Fitting a minibinder to the protein component of ribonuclease P

Bacterial ribonuclease P protein presents a mixed surface at this site, with aromatic and aliphatic side chains lying among lysines and arginines, and an exposed strand edge nearby. A binder has to cover the greasy parts without burying the charges unpaired.

The target sequence is: MTAFSFKKEDRLLKRYEFIEIFTSGKTVHSSCFLAGIKKNRKERIRLGITVSKKVGKAARRNRIKRHVREFFRLHRDNLSNCWDINVIAKKKAVNASPAELERSLAELFHKSSREFPSDRQ

The starting minibinder, 68 residues long, is: DDAEDFFLQFVAIKGSADEEVIEEAERAVRRNFPGISDERLRRLAEKARKYKYRYTYDENGELEVEID

Backbone model:
Amino acid sequence: MTAFSFKKEDRLLKRYEFIEIFTSGKTVHSSCFLAGIKKNRKERIRLGITVSKKVGKAARRNRIKRHVREFFRLHRDNLSNCWDINVIAKKKAVNASPAELERSLAELFHKSSREFPSDRQ
Amino acid sequence: DDAEDFFLQFVAIKGSADEEVIEEAERAVRRNFPGISDERLRRLAEKARKYKYRYTYDENGELEVEID
């Protein structure tokens, strides 16, 4: 359980961190999500999640957030380190099945890692 | 529309659609969506000025934005 914990240091929490990704990062897309991504110097992947209230009701938004957190927690060790990702839910995510969300997240994170291939330097 | 989602979410995180924020959003969208036309971008900016924006953090510290 704690081996795959999602700690505070793994999160994007400060407003300026989200702003920096928008202004200086890259964008990747999948069917249910948009993501901003930016290389960091933290020696870890950090996750932010943004869900607009116009996307859906609170229970639906919370469901989407849980899927994103769970995916990150279970798969981050398979990704190269040293980048921040802000996952932005599209309206399509609201009514997506769990399988659709998982496929969309897998696509999103795969594209993100290709933008920042494993750094051997 | 991914460019629209990007534009509106940036404005929402900034907290208002004042002209400095709109200019920042336009620059960010041009950089992230380099194929976007100037006409499309002007229309996004016009749409963005019509909304009101709020942002909050939920109980897990995750960002939520409201665009009205």

Every structure here, and every effect on binding, is computed rather than measured. The binder lays its first helix across the target's I19, F22 and L34, reaches T23 and T27 from its second helix, and pairs its second strand with the target's I49 to K53. Each variant is compared with the parent sequence, the best design up to that point.

A28Y changes an alanine in the binder's second helix that only grazes the target's F22. Predicted affinity is lower. The tyrosine reaches the target's T23, but the binder's F10 loses that same residue, so the ring may be crowding a neighbor.

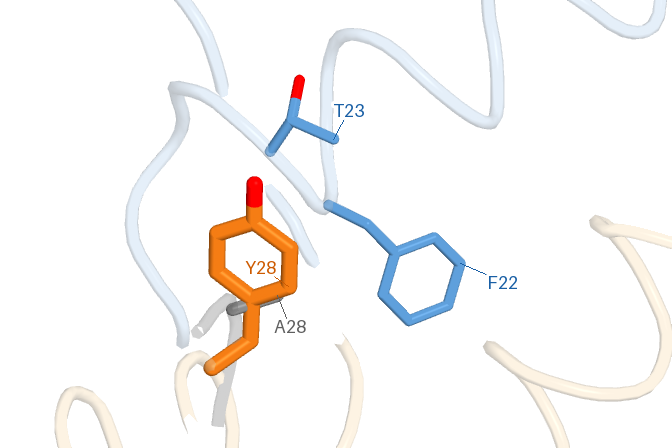
A28Y near the target's F22 and T23, with the old side chain gray, the new one orange and target residues blue. In every panel, a dashed line is a polar contact in that particular model; the text follows the consensus of the predictions, so the two can differ.

F6V replaces a first-helix phenylalanine that rests against the target's F22 and L34. Predicted affinity is essentially unchanged, and the parent stays. Valine keeps F22 and gives up L34, while the binder's F10, I13 and A28 pick up contacts that may compensate.

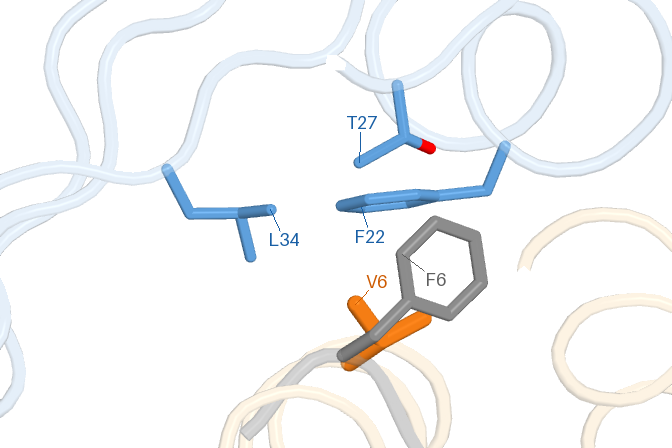
F6V with the target's F22, T27 and L34.

N32Y/L63T alters two regions. The binder's N32 hydrogen bonds to the target's T27, while L63, in the second strand, touches the target's F18 and T50 and pairs its backbone with I49 and V51. The combination is computed to be strongly unfavorable. Tyrosine reaches the target's L34 and H29 but drops the T27 hydrogen bonds, and threonine loses the pairing with V51. Either loss could be responsible.

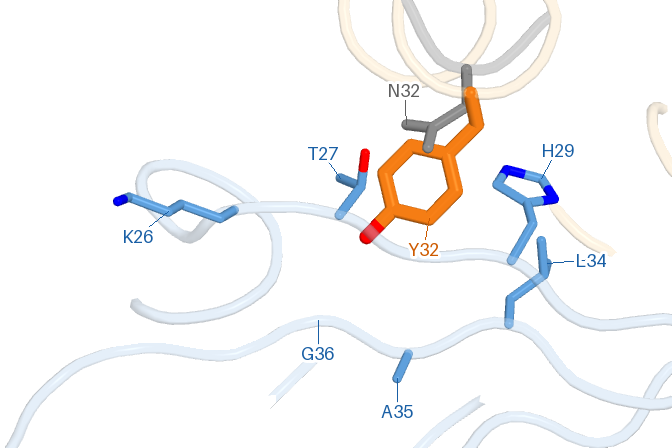
N32Y, with the old binder laid onto the new pose, beside the target's K26, T27, H29, L34, A35 and G36.

D2Q/K14R changes both ends of the first helix. The binder's D2 hydrogen bonds to the target's H29 and forms a salt bridge with K90. Its K14 touches the target's I19 and makes a backbone hydrogen bond to R15. Predicted affinity drops. Both new residues stay against the target, but those polar interactions disappear, and the cost cannot be assigned to either substitution.

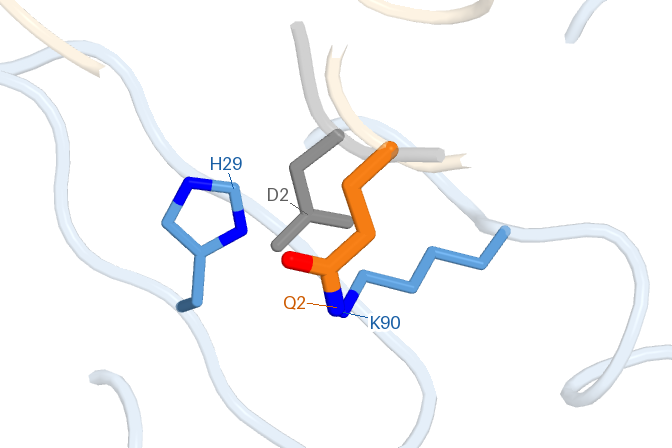
D2Q with the target's H29 and K90.

Y57Q swaps a first-strand tyrosine that touches the target's L13 and hydrogen bonds to the backbone of L13 and R15. Predicted affinity is higher, and this variant becomes the parent. Glutamine keeps only the bond to L13, and the binder's N60 settles against the target's R11. Several contacts elsewhere vanish, so the gain has no evident structural explanation.

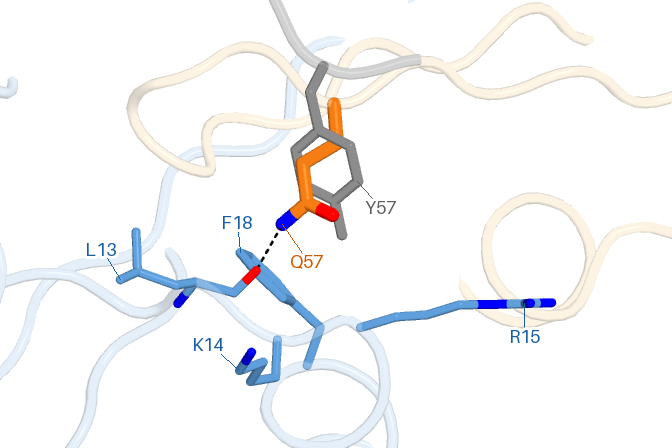
Y57Q among the target's L13, K14, R15 and F18.

In F10Y/R31T, the binder's original F10 lies against the target's F22 and T23, and its R31 hydrogen bonds to the backbone of F22, T23 and G25. The result is a much lower predicted affinity. Tyrosine retains the phenylalanine's contacts, whereas threonine makes no lasting contact. Arginine is well suited to the exposed carbonyls at the end of a target helix, so its removal is the likelier cause, though neither substitution is tested alone.

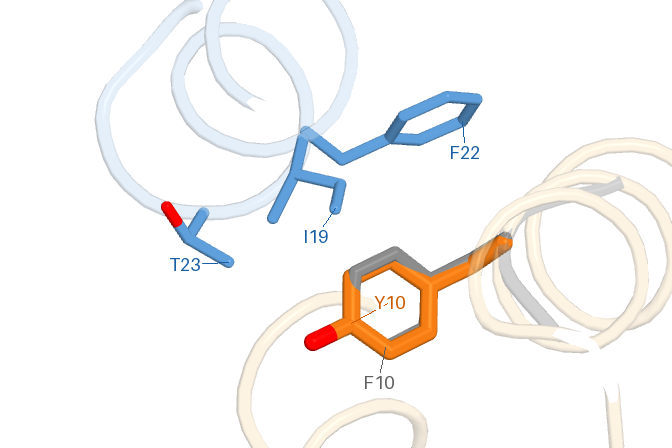
F10Y with the target's I19, F22 and T23.

I13L/K14L changes adjacent binder residues. Both touch the target's I19 and make backbone hydrogen bonds to R15, and I13 also meets F22. The pair is computed to be unfavorable. The leucines preserve these contacts and even add the target's F18, leaving no local explanation. Farther off, the binder's R31 loses its bond to the target's G25, and its E62 loses a salt bridge with R11.

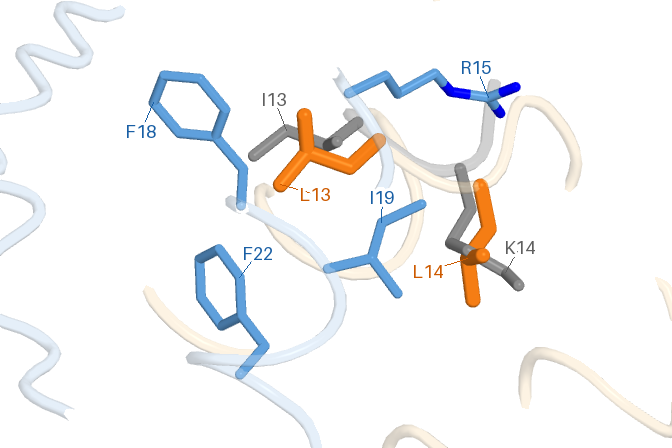
I13L/K14L with the target's R15, F18, I19 and F22.

D5L/A28L replaces the binder's D5, which scarcely reaches the target's K54 and K90, along with A28, at the fringe of the target's F22. Predicted affinity rises, and both substitutions enter the parent sequence. The binder's L5 now nestles against the target's L34, I88 and K90, and L28 meets T23. Covering more nonpolar surface plausibly helps, although the two contributions cannot be separated.

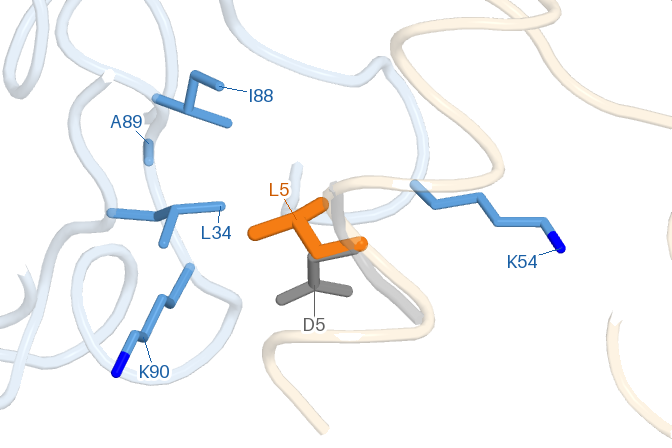
D5L with the target's L34, K54, I88, A89 and K90.

F6T returns to the binder phenylalanine that spans the target's F22 and L34. This time predicted affinity is far lower. Threonine keeps only F22, and the binder's Q9, I13 and L28 each lose a contact. Valine has a similar shape and was tolerated in an earlier parent, which suggests that a hydroxyl suits this greasy spot poorly.

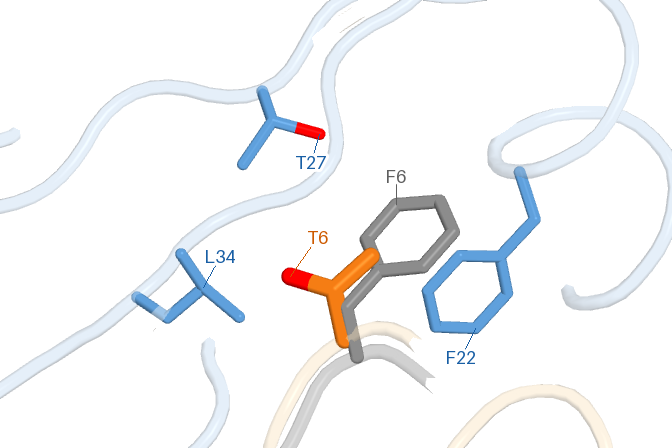
F6T with the target's F22, T27 and L34.

Q57F replaces the binder glutamine that hydrogen bonds to the backbone of the target's L13. The substitution is computed to be favorable and is carried forward. Phenylalanine gives up that bond and lies against the target's R15 and F18. The starting tyrosine is also aromatic, yet is predicted to trail both replacements. Perhaps its hydroxyl holds the ring toward the target backbone, while phenylalanine is free to settle on F18.

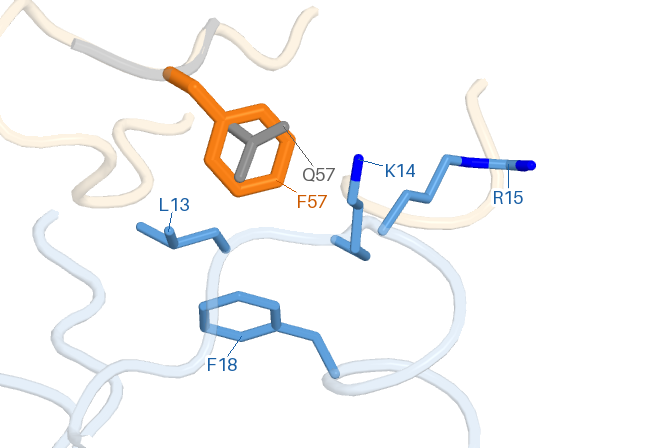
Q57F among the target's L13, K14, R15 and F18.

D58S changes a first-strand aspartate that forms a salt bridge with the target's K65. Predicted affinity falls. Serine finds no stable partner, and the binder's N60 loses its backbone hydrogen bond to the target's R11. A negative charge appears useful beside this basic patch.

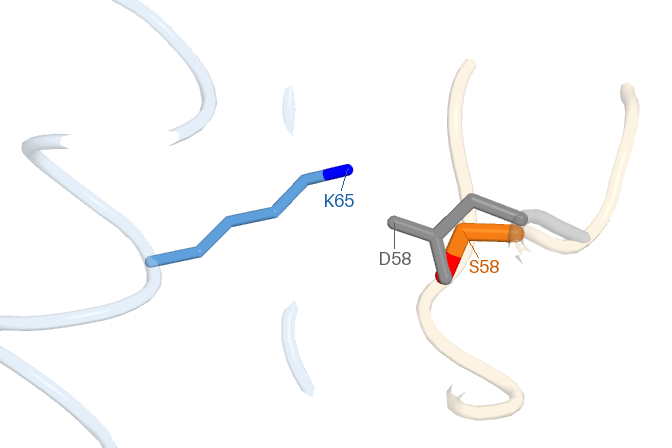
D58S with the target's K65.

Y51K substitutes a binder loop tyrosine that just brushes the target's K54. The computed effect is about neutral, so the tyrosine stays. The new lysine brings a like charge close to K54, but flexible side chains at the rim can probably tolerate this.

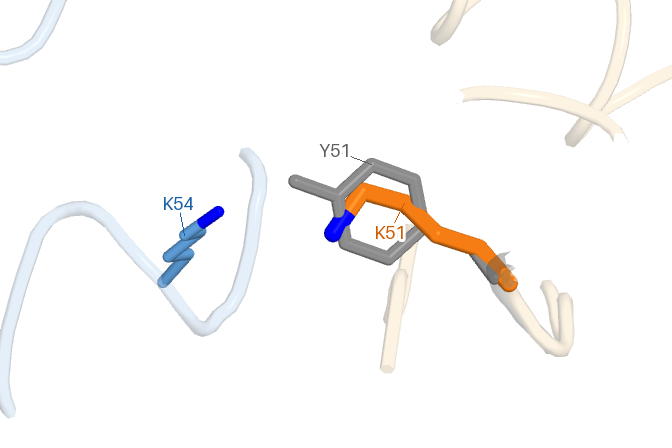
Y51K with the target's K54.

E62D shortens a second-strand glutamate that forms salt bridges with the target's R11 and R69 and touches I49 and K65. Predicted affinity hardly moves, and the parent is kept. Aspartate loses R11 but holds the R69 bridge and the contacts with I49 and K65, which seems to be enough.

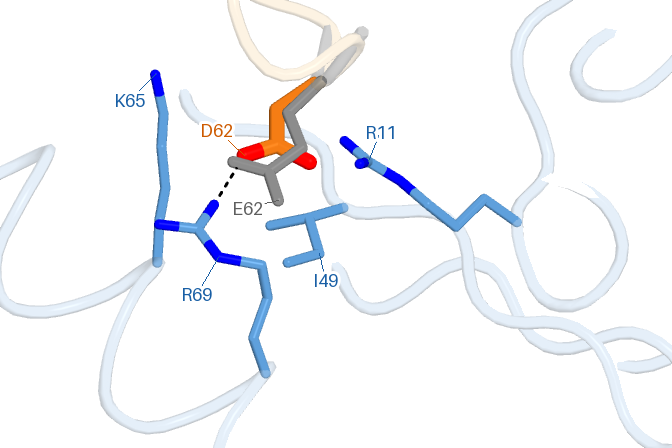
E62D with the target's R11, I49, K65 and R69.

F6L puts leucine in place of the binder's ring against the target's F22 and L34. It is computed to be unfavorable. Leucine touches both residues, though the binder's D2 loses the target's L34 and its L28 loses T23. Since the smaller valine was tolerated, albeit in another parent, neither size nor hydrophobicity alone explains this position.

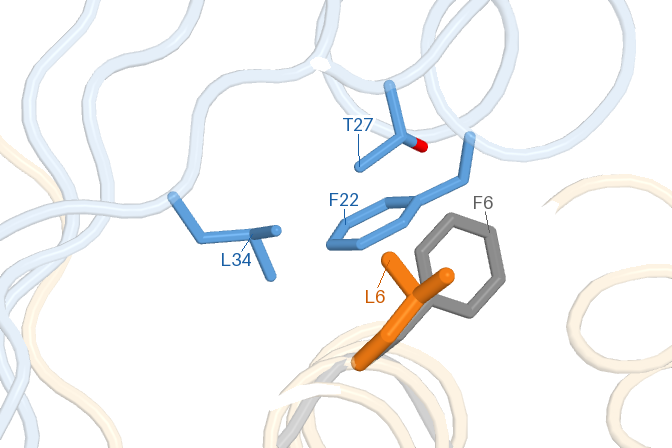
F6L with the target's F22, T27 and L34.

Y51I revisits the binder tyrosine at the edge of the target's K54. Predicted affinity is lower. Isoleucine makes no persistent contact, and the binder's Q9 loses the target's F22 and I88. Because lysine was tolerated here, losing the ring is an unlikely cause, and the branched side chain may instead disturb the loop.

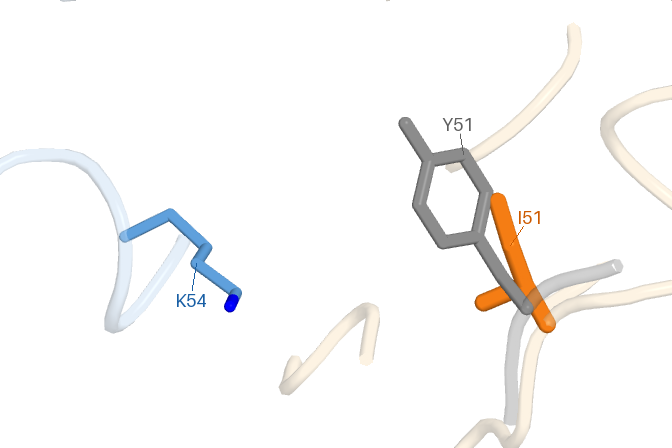
Y51I with the target's K54.

L28I changes the binder leucine resting on the target's T23. Predicted affinity stays about level, and leucine is retained. Isoleucine touches both the target's F22 and T23, suggesting that either midsized aliphatic side chain fits.

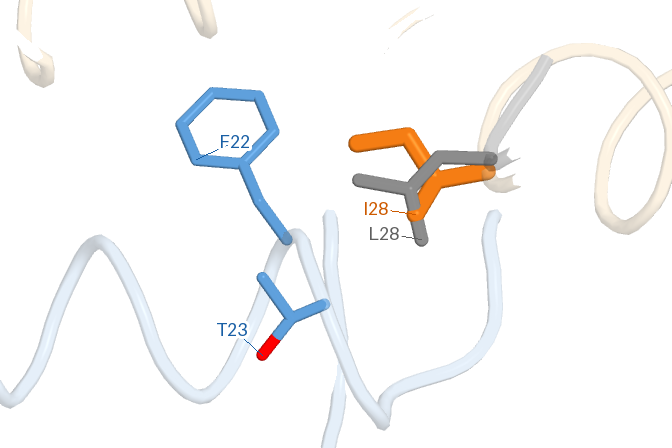
L28I with the target's F22 and T23.

The best design carries D5L/A28L/Y57F relative to the start. Its predicted affinity is far higher, and its interface is modelled with confidence. Its sequence is: DDAELFFLQFVAIKGSADEEVIEEAERLVRRNFPGISDERLRRLAEKARKYKYRYTFDENGELEVEID

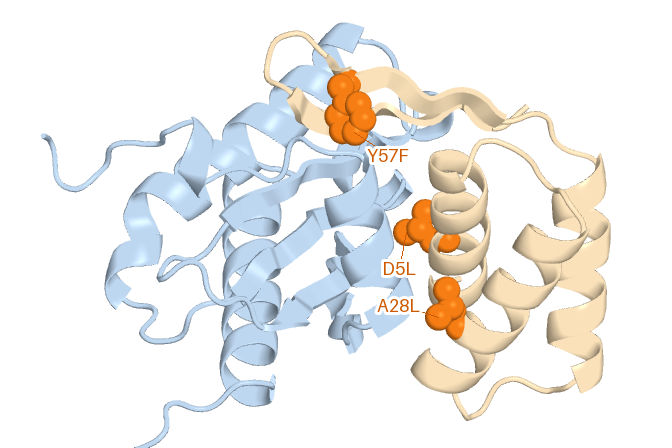
The final complex, with the target pale blue, the binder pale orange and side chains that differ from the start as orange spheres.

The predictions favor a binder that covers the target's hydrophobic patches closely. That means leucine at binder position 5 against the target's L34 and I88, phenylalanine at 6 and 10 with isoleucine at 13 around its F22, leucine or isoleucine at 28 beside its T23, and phenylalanine at 57 against its R15 and F18. Around this core, they favor keeping the binder's R31 and N32 for hydrogen bonds to the target's F22 to T27 stretch, and L63 and V65 along the paired strand. Acidic residues at binder positions 2, 58, 62, 64 and 66 meet the target's lysines and arginines, with either acid serving at 62.

The predictions argue against threonine or leucine at binder position 6, tyrosine at 28 or 57, isoleucine at 51 and serine at 58. The support for keeping binder positions 2, 10, 13, 14, 31, 32 and 63 is less direct, because they were only changed in pairs.